The target was NADH dehydrogenase [ubiquinone] 1 alpha subcomplex assembly factor 3, from Pseudomonadota.

Target sequence: MDVSPFTAEGVYLIKGYGPGFIQVNQDRHDCSLIVGPGVLQTWALEPDAPLDRAALEPIVEMAPEMVLIGTGSAIRHLDPQVRQWLREVGIRVELVDTPNACRTYNFLVQEGRSFLAALVVLP

Starting minibinder sequence: GEYYFDYFTESDAELLIRILGPSDEKLRRMKKKYFPNGASEEQEKIFTKAFKKYRAKRRKRRQ

The predicted pose of the binder on its target:
């Protein structure tokens, strides 16, 4: 008998999002996040910070096969040299707004391949 | 409460199809897994439209 669903073994599901928060499993987070299979951590950047090498370094260090970047309330693009860097290290990038990323994340987590979602929290 | 998964947009479908690599069979399995109570008529139309765009784009990738 299940009293409540919870994530064991590092399975994180996005249950909601809105101004100022992203809910992962039973917890609301009031910050930007890096989340994926076995990964849930704060993404230490301001909502409008540039998505440069410094911002993406924690993601590259985890070496996912792909990163889905939710760029906030509107789609933002990466500078060509940042895109080239990710290509050189073998990381596929998809850029969408954060609501799009949150709505699609759970579908992707079932894929079973290495990926991370890097989500800028909405203002 | 807010239920941000109560709706599904065309861009959501396009993203999933782009990432997951669509065969017709894989798309059907994905929808069954992610909408266990069945996709709504609106969700079906959104997926159909996104899939049609993807297939048309794939046929023209040699250009």

None of these binders was made or assayed, and all structures and binding effects are computed predictions.

## Trial 1: Phe35→Ile

Binder Phe35, a loop residue with no lasting target contact, became isoleucine. The predicted effect was neutral, and the starting design remained the current lead. Ile35 also stayed off the target, and changes elsewhere, including a hydrogen bond from binder Tyr34 to target Glu111, brought no net benefit.

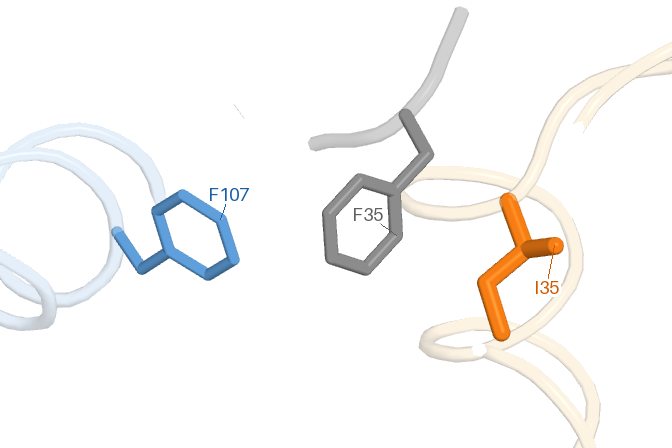
Phe35→Ile near target Phe107, with the old side chain in gray, the new one in orange and the target in blue. Dashes in these pictures mark polar contacts in a single prediction; the text follows the consensus of the predictions, so the two can differ.

## Trial 2: Tyr34→Leu

Leucine replaced Tyr34, which lay against target Phe107 from the binder's second helix. The predicted effect was strongly positive, making this the current lead. Leu34 kept that contact, while binder Lys33 gained a salt bridge to target Glu111 and binder Ile19 reached target Arg113. A more compact side chain that still covered Phe107 may have let its neighbours settle better.

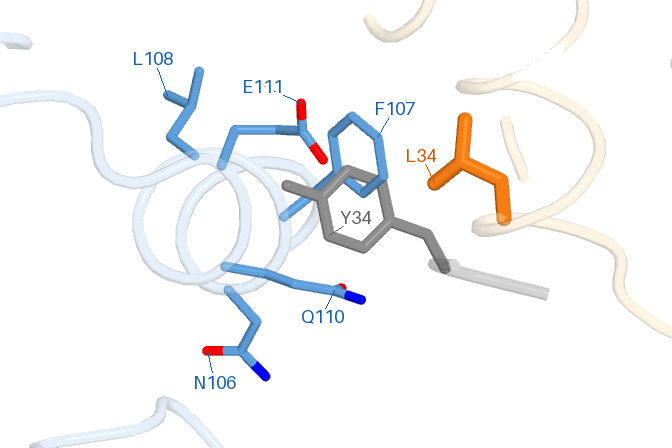
Tyr34→Leu among target Phe107, Gln110 and Glu111.

## Trial 3: Ile19→Arg

Ile19, in the binder's first helix, touched target Met66, Glu94, Leu108 and Arg113. Substituting arginine had a large negative predicted effect. Arg19 formed a salt bridge with Glu94, but the binder shifted and its Arg18 lost a backbone hydrogen bond to target Arg92. The nonpolar patch at Met66 and Leu108 probably suited a long, charged side chain poorly.

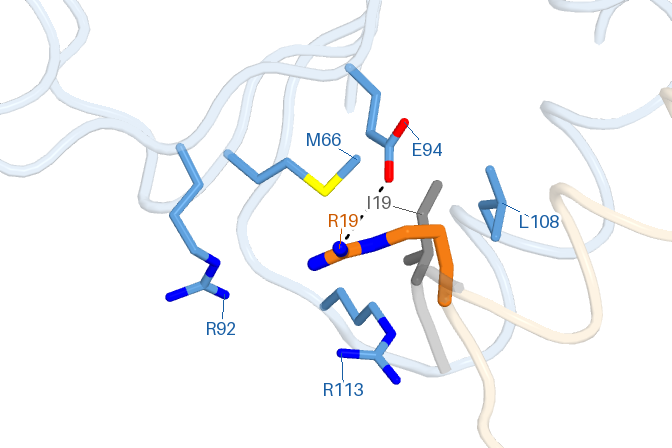
Ile19→Arg with target Met66, Arg92, Glu94, Leu108 and Arg113.

## Trial 4: Leu16→Gln

Glutamine took the place of binder Leu16, a first-helix residue nestled against Thr104, Phe107 and Leu108 on a target helix. The predicted effect was strongly negative. The variant could not be placed reliably, leaving its contacts unknown. Burying an amide on this largely hydrophobic surface would likely cost it hydrogen bonds to water with little in return.

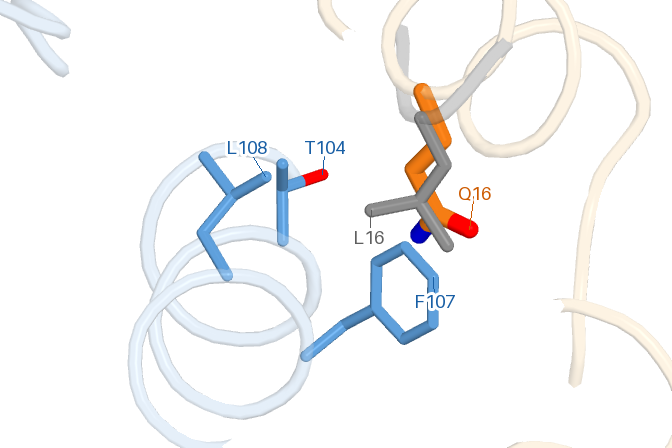
Leu16→Gln beside target Thr104, Phe107 and Leu108.

## Trial 5: Asp12→Tyr

Asp12, in the binder's first helix, touched target Thr104 and formed a salt bridge with target Arg103. With tyrosine there, the predicted effect was sharply negative. Tyr12 still met both residues, but the salt bridge was gone and binder Leu16 lost contact with target Leu108. Both the missing charge and the added bulk may have contributed.

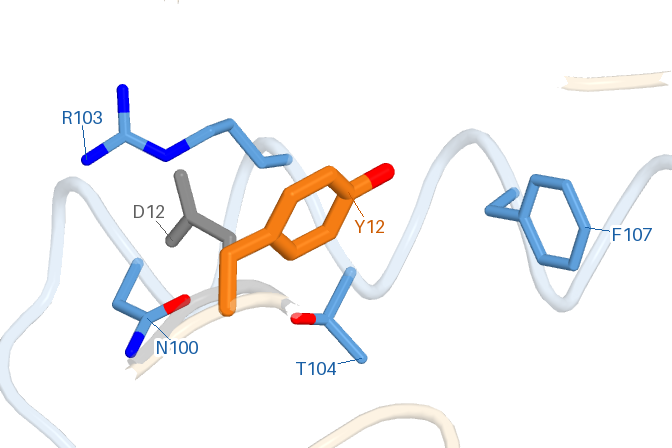
Asp12→Tyr with target Asn100, Arg103, Thr104 and Phe107.

## Trial 6: Leu34→Gln

Binder Leu34, resting on target Phe107, was exchanged for glutamine. A large negative effect was predicted. Gln34 still reached the ring, and binder Ile19 added a backbone hydrogen bond to target Arg113. The loss therefore seemed to lie in the quality of the contact, since a flexible amide covers an aromatic surface less favorably than leucine does.

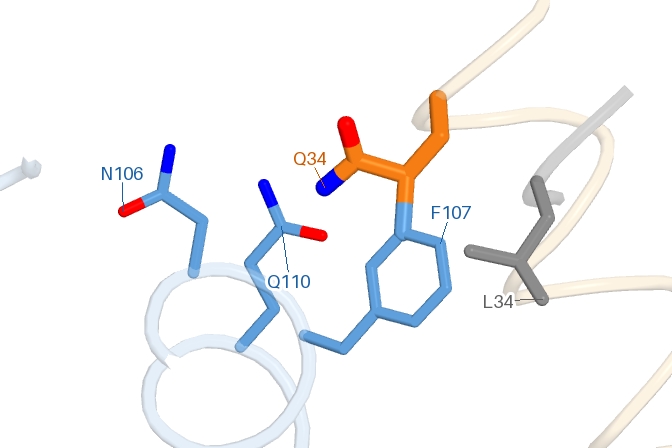
Leu34→Gln next to target Asn106, Phe107 and Gln110.

## Trial 7: Glu2→Asp + Tyr3→Gln + Leu15→Phe + Met30→Gln

In the binder's opening loop, Glu2 grazed target Lys15, and Tyr3 brushed target Lys15, Gly16 and Tyr17. In its helices, Leu15 met target Leu68, Glu94, Val96 and Thr104, and Met30 met target Phe107. Together, the four substitutions had a negative predicted effect.

Gln3 made a backbone hydrogen bond to target Asn106, Phe15 extended to target Leu108, and Gln30 stayed on Phe107. However, binder Leu16 lost Phe107, and binder Asp12 fitted less closely against target Arg103 and Thr104. The first helix may have been nudged out of place, though no single substitution could be blamed.

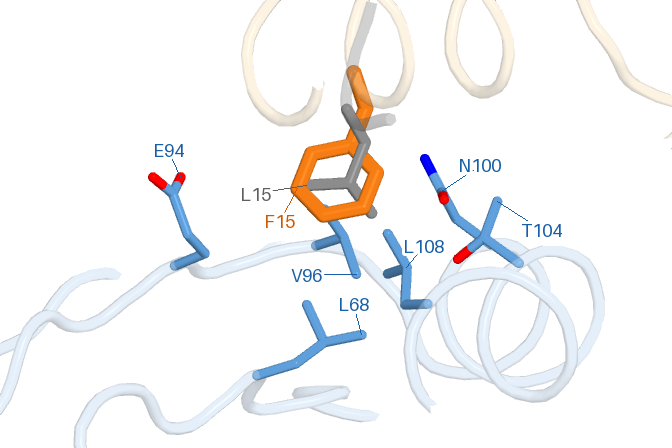
Leu15→Phe among target Leu68, Glu94, Val96, Thr104 and Leu108.

## Trial 8: Phe5→Leu

Binder Phe5 reached from the opening loop to target Ile14, Lys15, Gly16, Tyr17 and Arg103. Changing it to leucine had essentially no predicted effect, and the current lead stood. Leu5 held no persistent contact, while binder Glu2 picked up target Phe21, perhaps offsetting the loss.

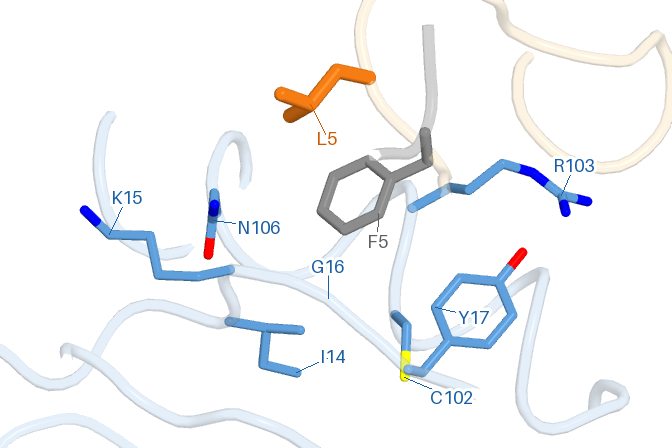
Phe5→Leu near target Ile14, Lys15, Gly16, Tyr17 and Arg103.

## Trial 9: Lys33→Arg

Arginine replaced Lys33 of the binder's second helix, which touched target Phe107 and formed a salt bridge with target Glu111. The predicted effect was negative. Arg33 retained both interactions, so the contacts did not explain the result.

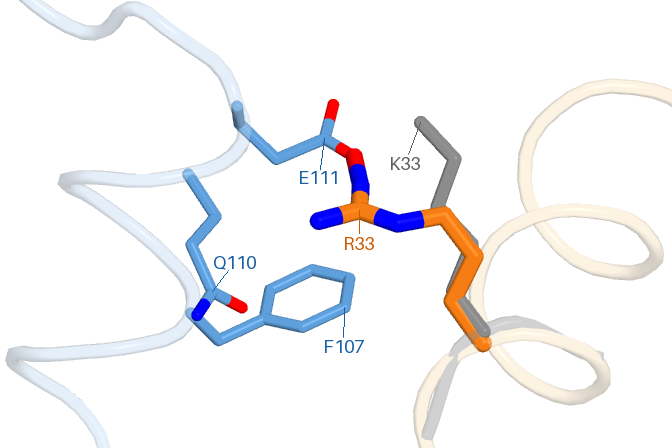
Lys33→Arg with target Phe107, Gln110 and Glu111.

## Trial 10: Glu2→Pro

Binder Glu2, in only glancing contact with target Lys15, became proline. The predicted effect was positive, and the variant became the current lead, carrying Pro2 and Leu34. Pro2 had no regular partner on the target. Proline might have stiffened the opening loop, but the contacts themselves offered no explanation.

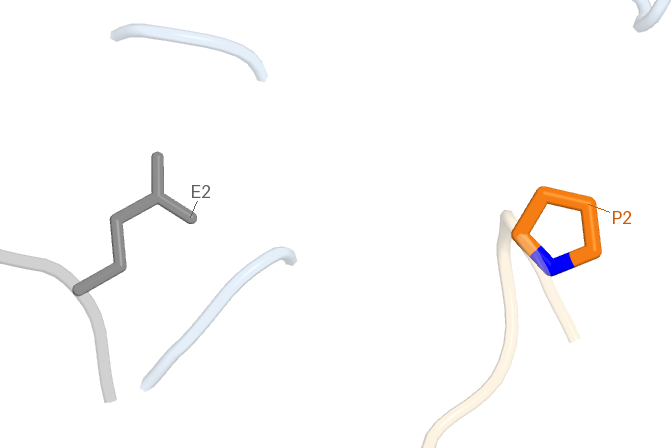
Glu2→Pro, with the old binder overlaid on the new pose and no target residue near enough to draw.

## Trial 11: Ser11→Ala + Asp24→Glu + Leu34→His + Lys45→Arg

Binder Ser11 skimmed target Asn100, and binder Leu34 lay on target Phe107. Asp24 and Lys45, in the binder's second and third helices, had no sustained target contact. The four substitutions gave a positive predicted effect, and all entered the current lead.

His34 kept Phe107, reached target Gln110 and hydrogen-bonded to target Glu111, while the other three positions gained no contacts. Binder Phe8 now met Phe107, binder Met30 met Glu111, and binder Lys33 traded its Phe107 contact for a hydrogen bond to the Gln110 backbone. Histidine's compact ring with polar edges plausibly suited this site, but its contribution was not isolated.

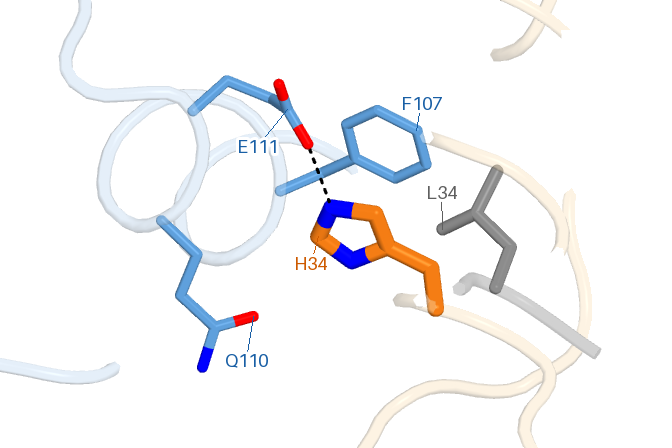
Leu34→His beside target Phe107, Gln110 and Glu111.

## Trial 12: Thr9→Asn

Thr9, a binder loop residue at the fringe of target Arg103, was changed to asparagine. The predicted effect came out negative. Asn9 remained just as peripheral, but binder Phe5 lost target Tyr17. The branched threonine may have helped shape the loop that presented Phe5.

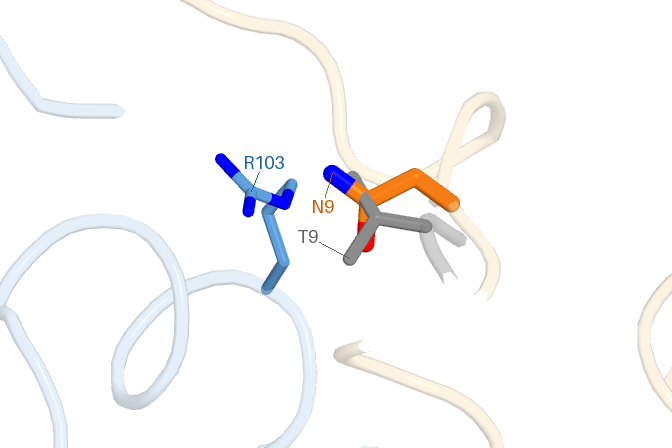
Thr9→Asn near target Arg103.

## Trial 13: Tyr3→Phe

This substitution removed the hydroxyl from binder Tyr3, which only brushed target Lys15. The predicted effect was neutral, leaving the current lead unchanged. Phe3 made the same faint contact, suggesting that the hydroxyl mattered little.

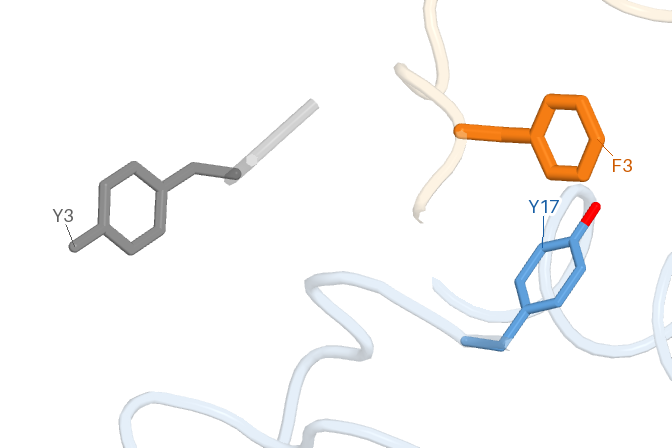
Tyr3→Phe near target Tyr17, with the old binder overlaid on the new pose.

## Trial 14: Leu16→Lys

Lysine replaced binder Leu16, which still sat against target Thr104, Phe107 and Leu108. The predicted effect was strongly negative, and no dependable bound arrangement emerged. As with glutamine, the likely cause was a polar group in a hydrophobic site, this time bearing a full charge.

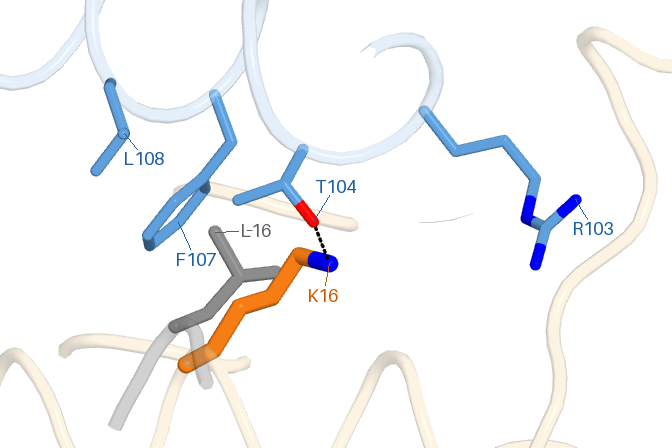
Leu16→Lys with target Arg103, Thr104, Phe107 and Leu108.

## Trial 15: Leu15→Thr

Binder Leu15, spanning target Leu68, Glu94, Val96 and Thr104, was shortened to threonine. Little net effect was predicted, so the current lead kept leucine. Of those contacts, Thr15 retained only Thr104, but it hydrogen-bonded to target Asn100 in place of binder Asp12. Closer contact between binder Arg18 and target Glu94 may have helped compensate.

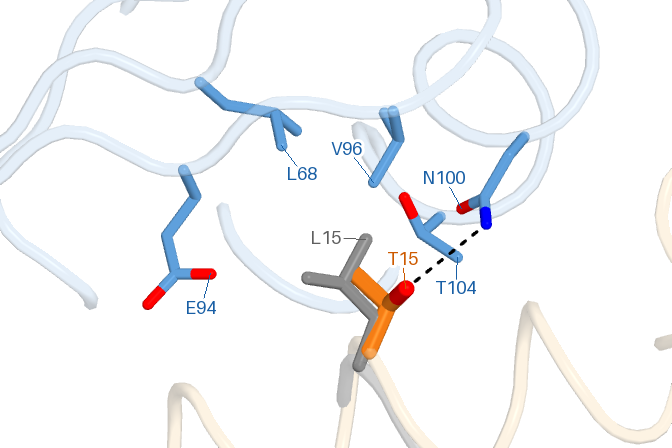
Leu15→Thr among target Leu68, Glu94, Val96, Asn100 and Thr104.

## Trial 16: Phe5→Leu

Leucine was tried again at binder Phe5, which in the current lead touched target Ile14, Tyr17 and Arg103. Here the predicted effect was negative. Leu5 kept only a marginal contact with Arg103, and unlike in trial 8, nothing was gained elsewhere. The ring's value apparently depended on the rest of the binder, which now had proline at position 2 among other changes.

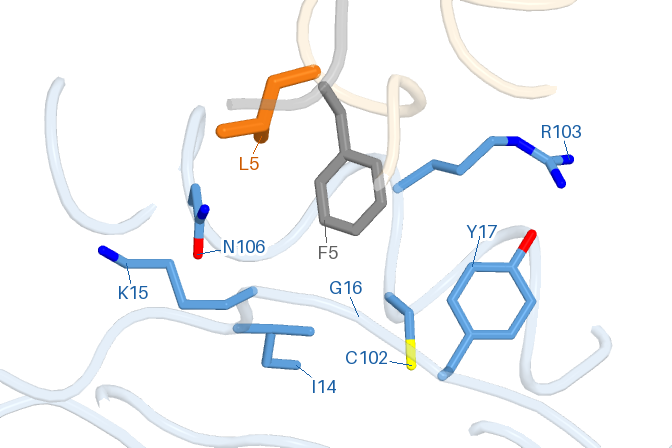
Phe5→Leu beside target Ile14, Tyr17 and Arg103.

## Trial 17: Phe8→His + Leu15→Glu + Leu16→Met + Ile19→Arg

Binder Phe8 leaned on target Phe107, while binder Leu15, Leu16 and Ile19 together covered target Met66, Leu68, Glu94, Val96, Thr104, Phe107, Leu108 and Arg113. Replacing all four had a large negative predicted effect, and the binder's placement became uncertain. Adding charges to its hydrophobic face was a likely cause. Ile19→Arg had been damaging alone, but the individual shares here could not be separated.

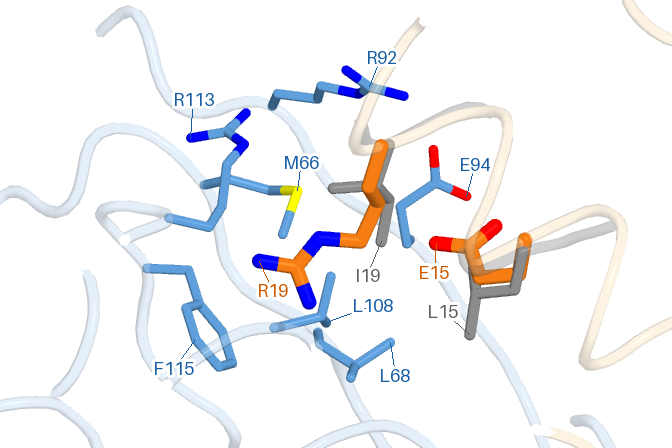
Ile19→Arg + Leu15→Glu near target Met66, Leu68, Glu94 and Leu108, with the variant overlaid on the earlier design's pose.

## Trial 18: His34→Asn

Binder His34 touched target Phe107 and Gln110 and hydrogen-bonded to target Glu111. For asparagine in its place, the predicted effect was negative. Asn34 preserved the hydrogen bond and the Phe107 contact but lost Gln110. This suggested that the ring's surface mattered beyond its hydrogen bond, consistent with the poor showing of glutamine.

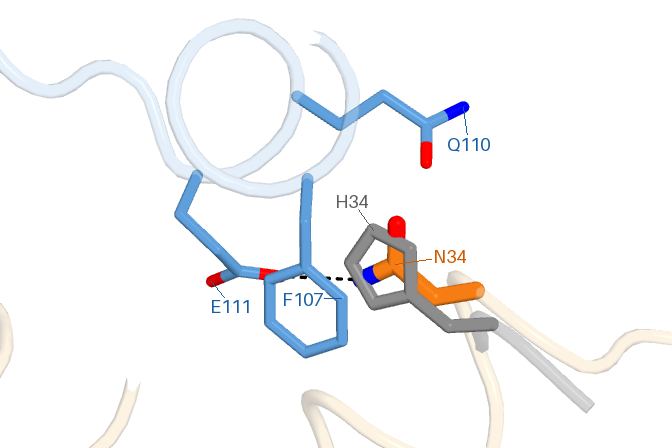
His34→Asn with target Phe107, Gln110 and Glu111.

## The resulting design

The best design came from trial 11 and differed from the start by Glu2→Pro + Ser11→Ala + Asp24→Glu + Tyr34→His + Lys45→Arg. The overall predicted effect was strongly positive, and the interface was modelled with confidence.

Final sequence: GPYYFDYFTEADAELLIRILGPSEEKLRRMKKKHFPNGASEEQERIFTKAFKKYRAKRRKRRQ

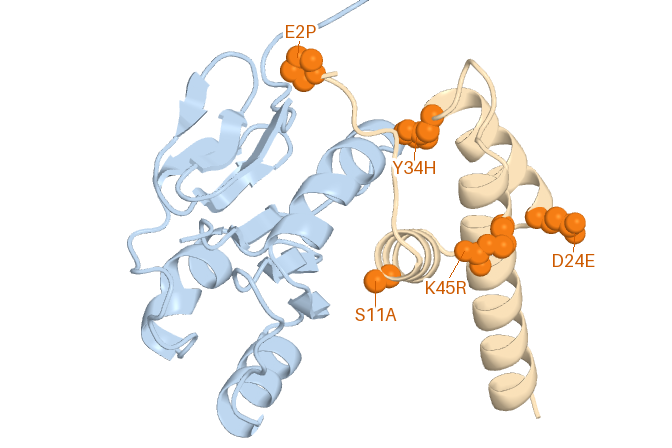
The final complex, with the target in pale blue, the binder in pale orange and side chains that differ from the start as orange spheres.

## What the predictions favored

The predictions favored a hydrophobic centre on the binder's first helix, with Leu16 against target Thr104, Phe107 and Leu108, and Ile19 against target Met66 and Leu108. Beside it, they preferred a small acidic residue at binder position 12, paired with target Arg103. Binder position 15 was more tolerant, accepting leucine or threonine.

On the binder's second helix, they favored lysine at 33 facing target Glu111, and a compact side chain at 34 able to cover target Phe107: leucine, or histidine alongside its accompanying substitutions. In the binder's opening loop, Pro2, Phe5 and Thr9 were worth keeping.

By these predictions, the binder residues to avoid were polar or charged ones at 16, arginine at 19 or 33, tyrosine at 12, and tyrosine or an amide at 34. A new salt bridge did not make up for disturbing the hydrophobic centre.